User: The target is a DUF2059 domain-containing protein: MPTKNNDAHLDEMQEEDFLNYLLVEAGFNPEEDDFDQLKAELEPLLMDTIMTKVFEALSDSQREEVMKLFDAGKEAEALAKIEKMIPDYDNFLADVFQQFGDDYLANMELPE
The starting binder is a nanobody: QLQLQESGPGLVKPSETLSLTCTVSGGSSINSGDAWGWIRQPPGKGLEWIGHIYNGRYTRYNPSLENRVTISVDTSKNQFSLKLSSVTAADTAVYYCARIVLRNYRADHRGQGTLVTVSS

The predicted pose of the binder on its target:
């Protein structure tokens, strides 16, 4: 049976669907624009936003636990631990995605 | 085939909230990969995009309406709704619910439309 690593893989697919949607909202065309390159540019910005919101929600001791895992190069384990530490993580993440998208689109001119 | 039907009051007093519901039938789920939203046409003017909800979760609203718009879903009834607060006579229009094409904010399917008049 698949392990908890499948959950991290599913989160990546939800992120990819969201980034594709956001790029279309920003006026990009998947048939003409390089969505792989555009998503590669957005992914670190989105991750920074997610981690900022996560660390705001965690206690000091929870932050230390998570940082030790990141410092050890155990990113998948750190993300799985965060998911257990934050109540209703799926809705938390969707709210972060919504805010990220609102901020991104506010800094762009929409095509006409 | 896909059908959309608006429902709600046709008369709203100034300063109150305009509230409409769209019922979607014909096999499509409102929370599966599409954008569903509202457009309107004031008398003698063109169509204006109000806002939409993508995949039942992510919203985008017309900046000219600022924070007066809320779009929400009821997935159990396959319905989505519009609330437009603090209405004035300028909000008098024919309102349509629609499936929104994200590239240009136009409808590829829409309801028959419902006239909402803002009047004392």
């Amino acid at each position: 049976m698949p392990t908890k690593n499948n959950d991290a893989h599913l989160d990546e697919m939800q992120e990819e669907d969201f980034l594709n949607y956001l790029l279309v909202e920003a006026g990009f065309n998947p048939e003409e624009d390089d969505f792989d390159q555009l998503k590669a540019e957005l992914e670190p910005l989105l991750m920074d936003t997610i981690m900022t919101k996560v660390f705001e929600a965690l206690s000091d001791s929870q932050r230390e636990e998570v940082m030790k895992l990141f410092d050890a190069g155990k990113e998948a384990e750190a993300l799985a631990k965060i998911e257990k530490m934050i109540p209703d993580y799926d809705n938390f993440l969707a709210d972060v995605f919504q805010q990220f998208g609102d901020d991104y689109l506010a800094n762009m001119e929409l095509p006409e | 085939q896909l059908q959309l039907q608006e429902s709600g009051p046709g008369l709203v007093k100034p300063s109150e909230t305009l509230s409409l519901t769209c019922t979607v039938s014909g096999g499509s789920s409102i929370n599966s990969g599409d954008a569903w939203g509202w457009i309107r046409q004031p008398p003698g003017k063109g169509l204006e995009w109000i806002g939409h909800i993508y995949n039942g979760r992510y919203t985008r609203y017309n900046p000219s309406l600022e924070n007066r718009v809320t779009i929400s879903v009821d997935t159990s009834k396959n319905q989505f709704s519009l609330k437009l607060s603090s209405v004035t006579a300028a909000d008098t229009a024919v309102y349509y619910c629609a499936r929104i094409v994200l590239r240009n904010y136009r409808a590829d399917h829409r309801g028959q439309g419902t006239l909402v008049t803002v009047s004392s």
Where do they meet?

Advisor: On a helical surface of the target. With each chain numbered sequentially, the binder's CDR2 sets Tyr58 against target Phe18, Tyr21, Ala94, Phe97 and Gln98. Hydrogen bonds run from binder Tyr54 to target Asp17, Arg57 to Asn91 and the Asp90 backbone, and Thr59 to Gln98. Target Glu25 engages binder His52, Arg60 and Tyr105, while binder Leu102 rests on target Tyr21 and Val24. All structures and outcomes here are computed predictions about the interface, not measurements.

User: Is predicted binding preserved, improved or reduced by L102I?

Advisor: Improved, so this variant becomes the incumbent, the best design so far and the base for further mutations. In CDR3, isoleucine keeps leucine's packing against target Tyr21 and Val24 and also reaches Glu25. Branching nearer the backbone may fit this patch more closely.

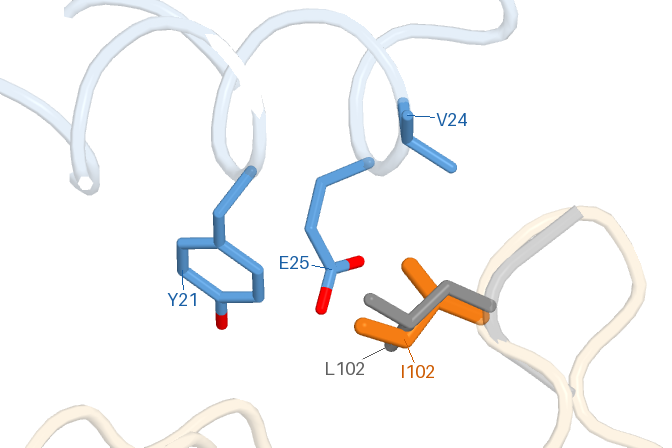
L102I, with the old side chain gray, the new one orange, and target Tyr21, Val24 and Glu25 blue. Each close-up shows one of several predicted models, with close polar atoms joined by dashes; the description keeps to bonds found in a majority of the models.

User: If R57K were built, would it be expected to beat the incumbent?

Advisor: Probably not; it falls far short. Binder Arg57 only grazes target Asn91, Ala94 and Gln98 in the incumbent, yet the lysine variant cannot be placed reliably. Positive charge alone seems insufficient, though such light contacts don't explain the loss.

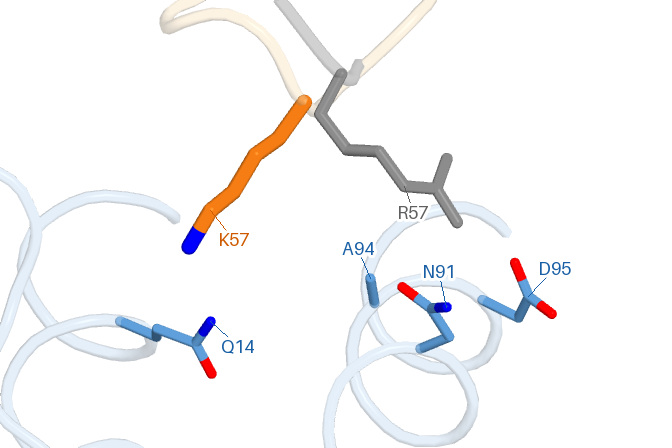
R57K with target Gln14, Asn91, Ala94 and Asp95.

User: Tell me whether H52G leaves modelled binding better or worse.

Advisor: Far worse. Glycine removes the CDR2 side chain that hydrogen-bonds to target Glu25, and no dependable binding arrangement emerges. It may leave a gap or make the loop too flexible.

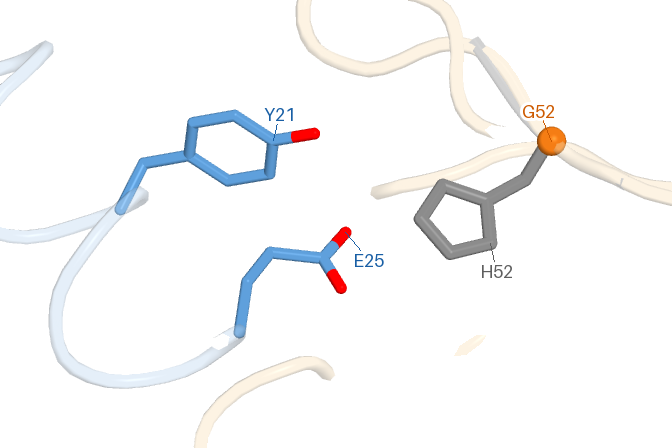
H52G laid onto the incumbent's pose, with target Tyr21 and Glu25.

User: Would you expect Y54F to loosen the binder's hold?

Advisor: Yes, the predicted hold loosens. Phenylalanine still lies against target Tyr21 but lacks the hydroxyl that bonds to Asp17, a possible cause. Elsewhere, binder Tyr105 gains packing with target Glu25, while binder Tyr58 loses it with Tyr21.

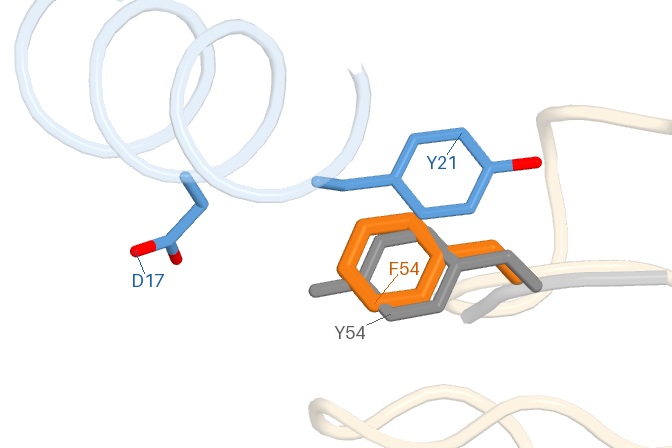
Y54F with target Asp17 and Tyr21.

User: Does Y58L preserve, improve or reduce computed binding?

Advisor: It reduces it. Leucine retains target Phe18, Tyr21 and Gln98 and adds Met13, but gives up Ala94 and Phe97. Binder Tyr54 also loses its bond to target Asp17. A broad ring probably spans this largely hydrophobic patch better.

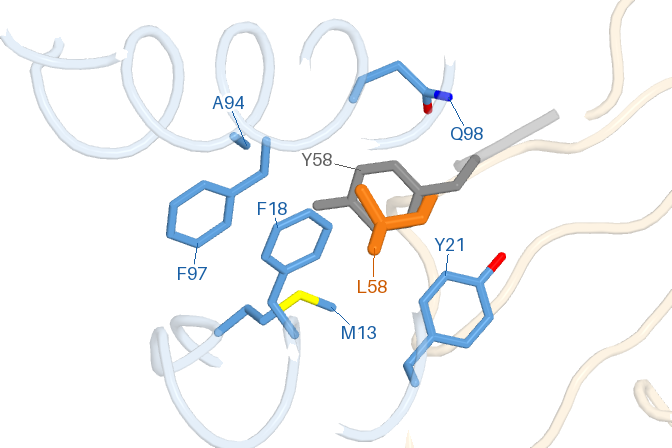
Y58L with target Met13, Phe18, Tyr21, Ala94, Phe97 and Gln98.

User: Would a Y54L variant be predicted to outdo the incumbent?

Advisor: Probably not; it trails badly. Tyrosine bonds to target Asp17 and leans on Tyr21, whereas with leucine the binder's placement is uncertain. Losing both ring and hydroxyl plausibly undermines those contacts.

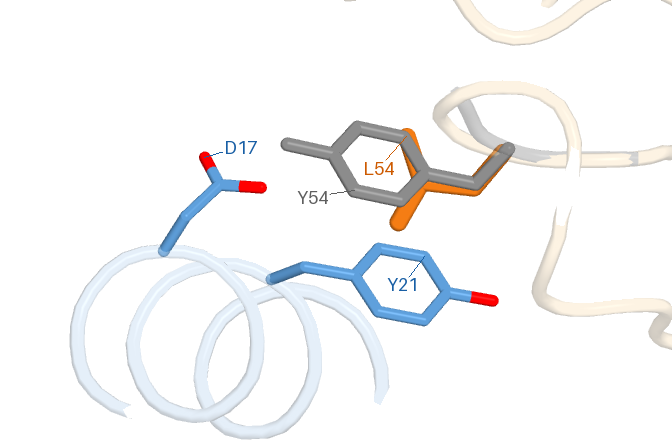
Y54L laid onto the incumbent's pose, with target Asp17 and Tyr21.

User: Is predicted binding better or worse with R57I?

Advisor: Much worse. Arginine's light touch on target Asn91, Ala94 and Gln98 gives way to a complex with no trustworthy geometry. A branched hydrocarbon may suit these mostly polar neighbours poorly, but the contacts don't settle the cause.

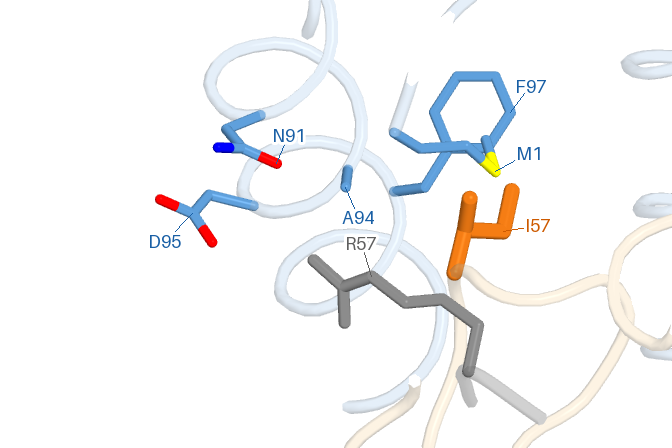
R57I with target Met1, Asn91, Ala94, Asp95 and Phe97.

User: Would you expect R103G to weaken the grip?

Advisor: No, the modelled grip tightens, and the mutation joins L102I in the incumbent. In CDR3, Arg103 merely brushes target Val24, while Gly103 hydrogen-bonds to target Glu25 through its backbone. Glycine's flexibility may let the loop approach the carboxylate. The gain comes despite binder Tyr58 losing its packing with target Tyr21, and binder Tyr105 its bond to Glu25.

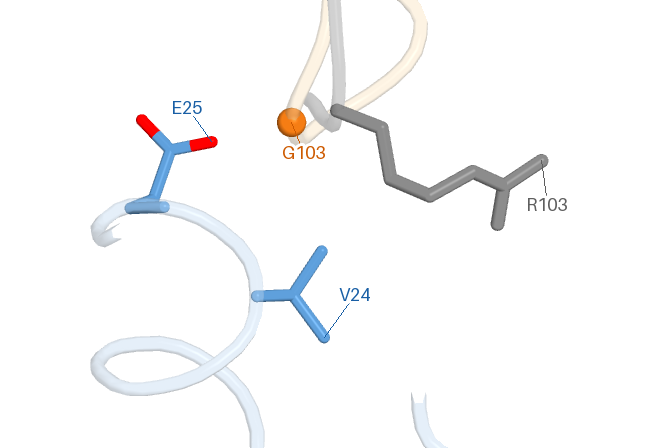
R103G with target Val24 and Glu25.

User: Following R57F, is computed binding preserved, improved or reduced?

Advisor: Reduced. In this incumbent, arginine bonds to target Asn91 and sits against Ala94. Phenylalanine instead meets target Phe18 and Phe97, and the binder shifts, perhaps drawn toward those rings. Binder Tyr58 trades target Ala94 for Tyr21 and Leu22, binder Tyr54 switches its bond to the Asp17 backbone, and binder His52 loses its bond to Glu25.

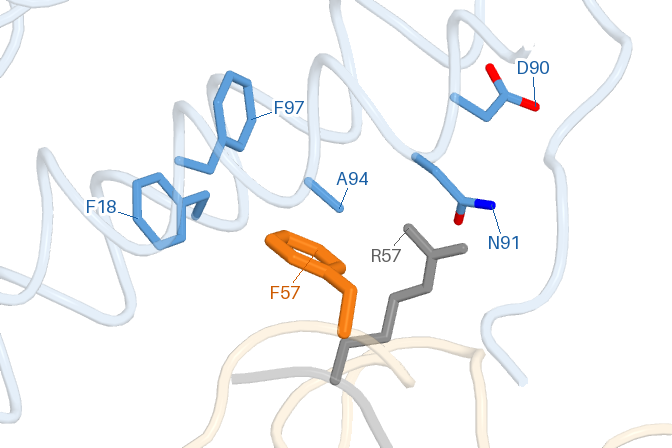
R57F with target Phe18, Asp90, Asn91, Ala94 and Phe97.

User: With Gly103 in place, would Y54F be expected to beat the incumbent?

Advisor: Probably not; it falls far behind. The ring again keeps target Tyr21 and forfeits the hydrogen bond to Asp17. This time binder Arg60 also stops packing against target Glu25.

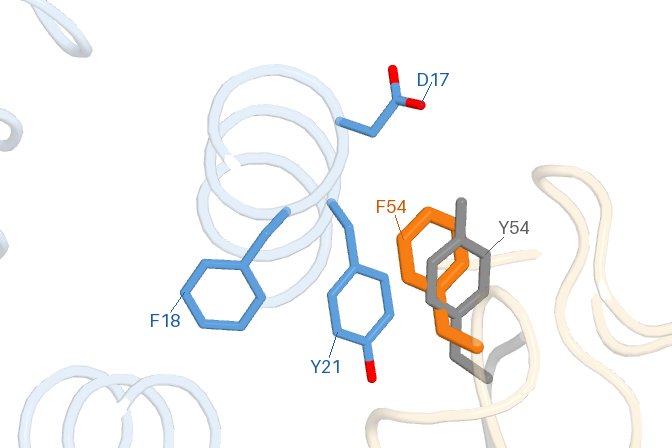
Y54F with target Asp17, Phe18 and Tyr21.

User: Tell me whether Y54T makes predicted binding better or worse.

Advisor: Far worse, with no convincing placement on the target. Threonine has a hydroxyl, but is probably too short to reach target Asp17 or cover Tyr21 as tyrosine does.

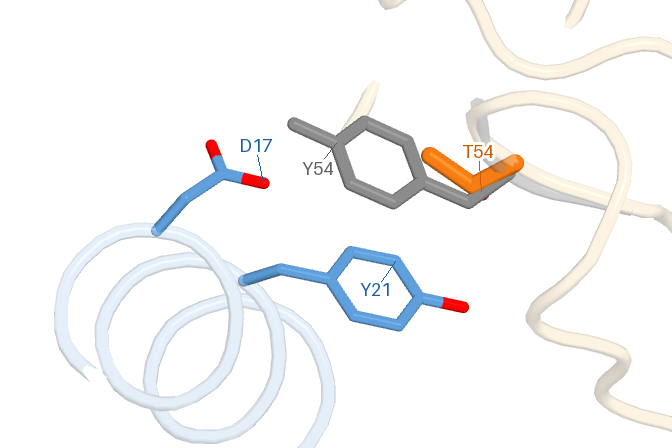
Y54T laid onto the incumbent's pose, with target Asp17 and Tyr21.

User: Should Y54R loosen the hold?

Advisor: Yes, it is predicted to loosen greatly. Arginine could in principle pair with target Asp17, but no reliable complex appears. Its flexible chain may be a poor substitute for a ring against target Tyr21.

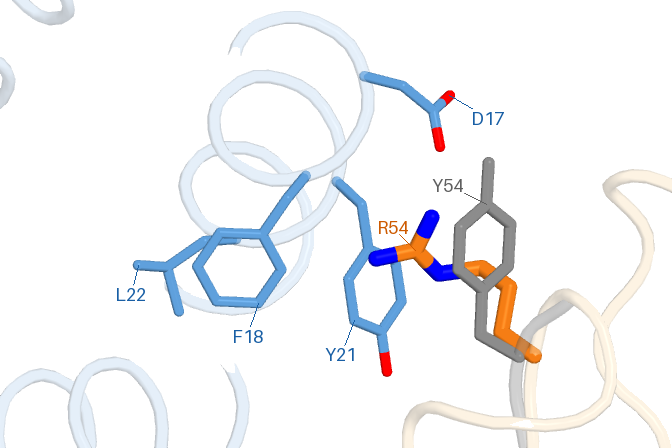
Y54R laid onto the incumbent's pose, with target Asp17, Phe18, Tyr21 and Leu22.

User: Is modelled binding preserved, improved or reduced by Y105H?

Advisor: Improved, and the incumbent now carries it with L102I and R103G. Binder Tyr105 only skims target Glu25 and Leu110, whereas histidine hydrogen-bonds to Glu25. The smaller ring may position its donor better beside that carboxylate. Binder His52, meanwhile, gives up its own bond to Glu25.

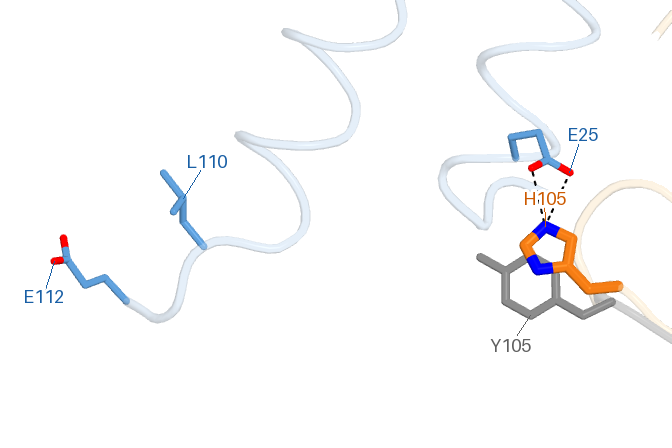
Y105H with target Glu25, Leu110 and Glu112.

User: Assuming Y54F were built alongside His105, would you predict it to beat the incumbent?

Advisor: Probably not; it falls short by a wide margin. Tyrosine bonds to target Asp17 and nestles against both it and Tyr21. With phenylalanine the binder docks differently, setting that ring against target Asp48 and Thr52. The hydroxyl may help specify where the binder sits.

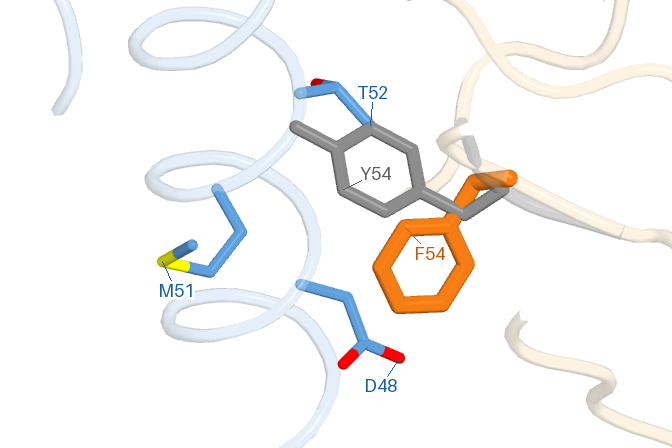
Y54F with the old binder laid onto the new pose, beside target Asp48, Met51 and Thr52.

User: Does R60Y leave computed binding better or worse?

Advisor: Much worse. Binder Arg60 forms salt bridges with target Glu25 and Glu109 and lies along Leu105. Neutral tyrosine cannot make those bridges, which may be why the variant finds no credible position.

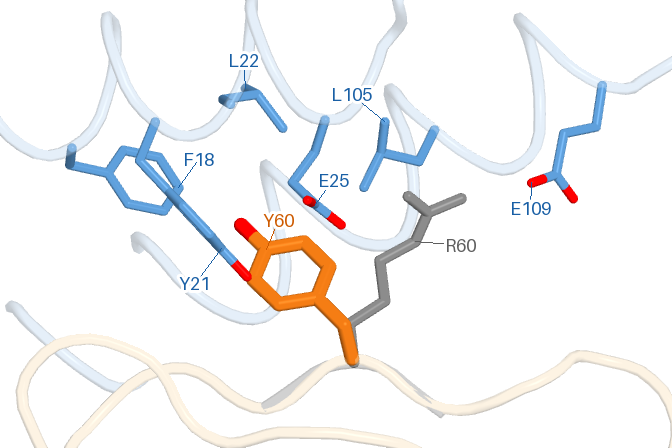
R60Y laid onto the incumbent's pose, with target residues including Glu25, Leu105 and Glu109.

User: Would you expect H52M to loosen the hold?

Advisor: No, the predicted hold is about unchanged, and the incumbent stays. Binder His52 now hydrogen-bonds to target Tyr21, while methionine packs against Tyr21 and Glu25. Set beside the glycine variant, this suggests that filling the space matters more than a particular bond, although the backgrounds differ.

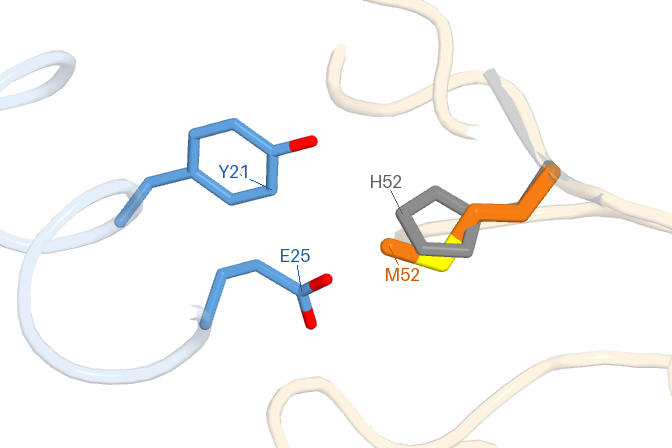
H52M with target Tyr21 and Glu25.

User: Is predicted binding preserved, improved or reduced following G33D?

Advisor: Preserved, and the mutation is not carried forward. Neither residue at this CDR1 position makes consistent contact with the target. Binder Tyr54 loses its bond to target Asp17 without evident cost, so that bond alone may not explain the preference for tyrosine there.

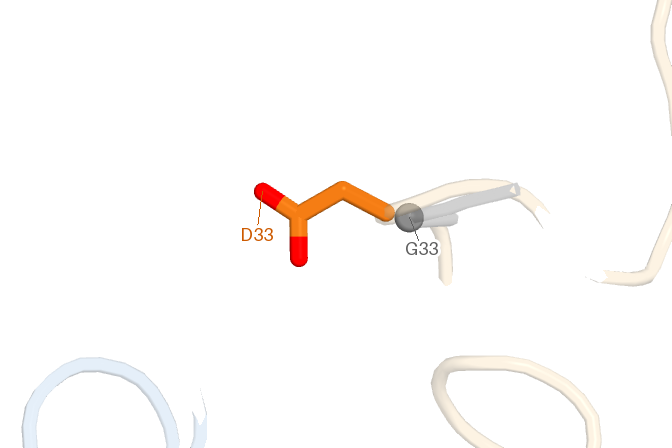
G33D, with no target residue near enough to draw.

User: Which design comes out best overall?

Advisor: The one combining L102I, R103G and Y105H: QLQLQESGPGLVKPSETLSLTCTVSGGSSINSGDAWGWIRQPPGKGLEWIGHIYNGRYTRYNPSLENRVTISVDTSKNQFSLKLSSVTAADTAVYYCARIVIGNHRADHRGQGTLVTVSS
It is predicted to bind far better than the starting nanobody, and its interface is modelled with confidence.

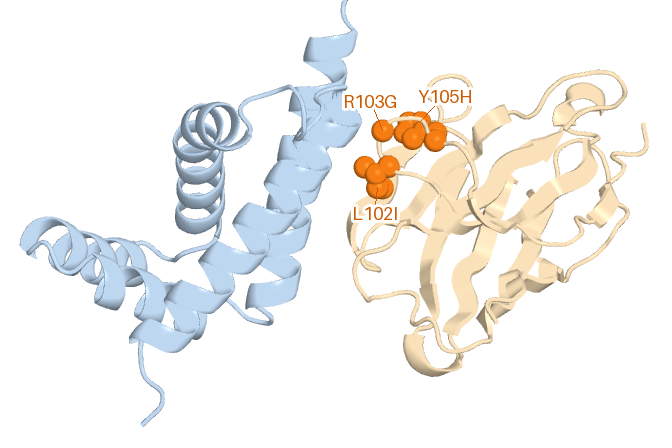
The final complex, with the target pale blue, the binder pale orange and the changed side chains as orange spheres.

User: What does this target want from a binder?

Advisor: The predictions favor an aromatic and charged core in CDR2. Binder Tyr54 offers a ring to target Tyr21 and a hydroxyl to Asp17, and binder Tyr58 spans target Phe18, Ala94, Phe97 and Gln98. Binder Arg60 pairs with target Glu25 and Glu109, and binder Arg57 bonds to target Asn91 and the Asp90 backbone. Binder Thr59 bonds to target Gln98, though no variant tests it. Position 52 accepts histidine or methionine.

In CDR3, they favor a close fit around target Glu25: isoleucine at 102 for packing, glycine at 103 for a backbone hydrogen bond, and histidine at 105 for a compact polar ring. They argue against glycine at 52, leucine at 58, tyrosine at 60, and every replacement tried for Tyr54 or Arg57, even ones as conservative as Y54F and R57K.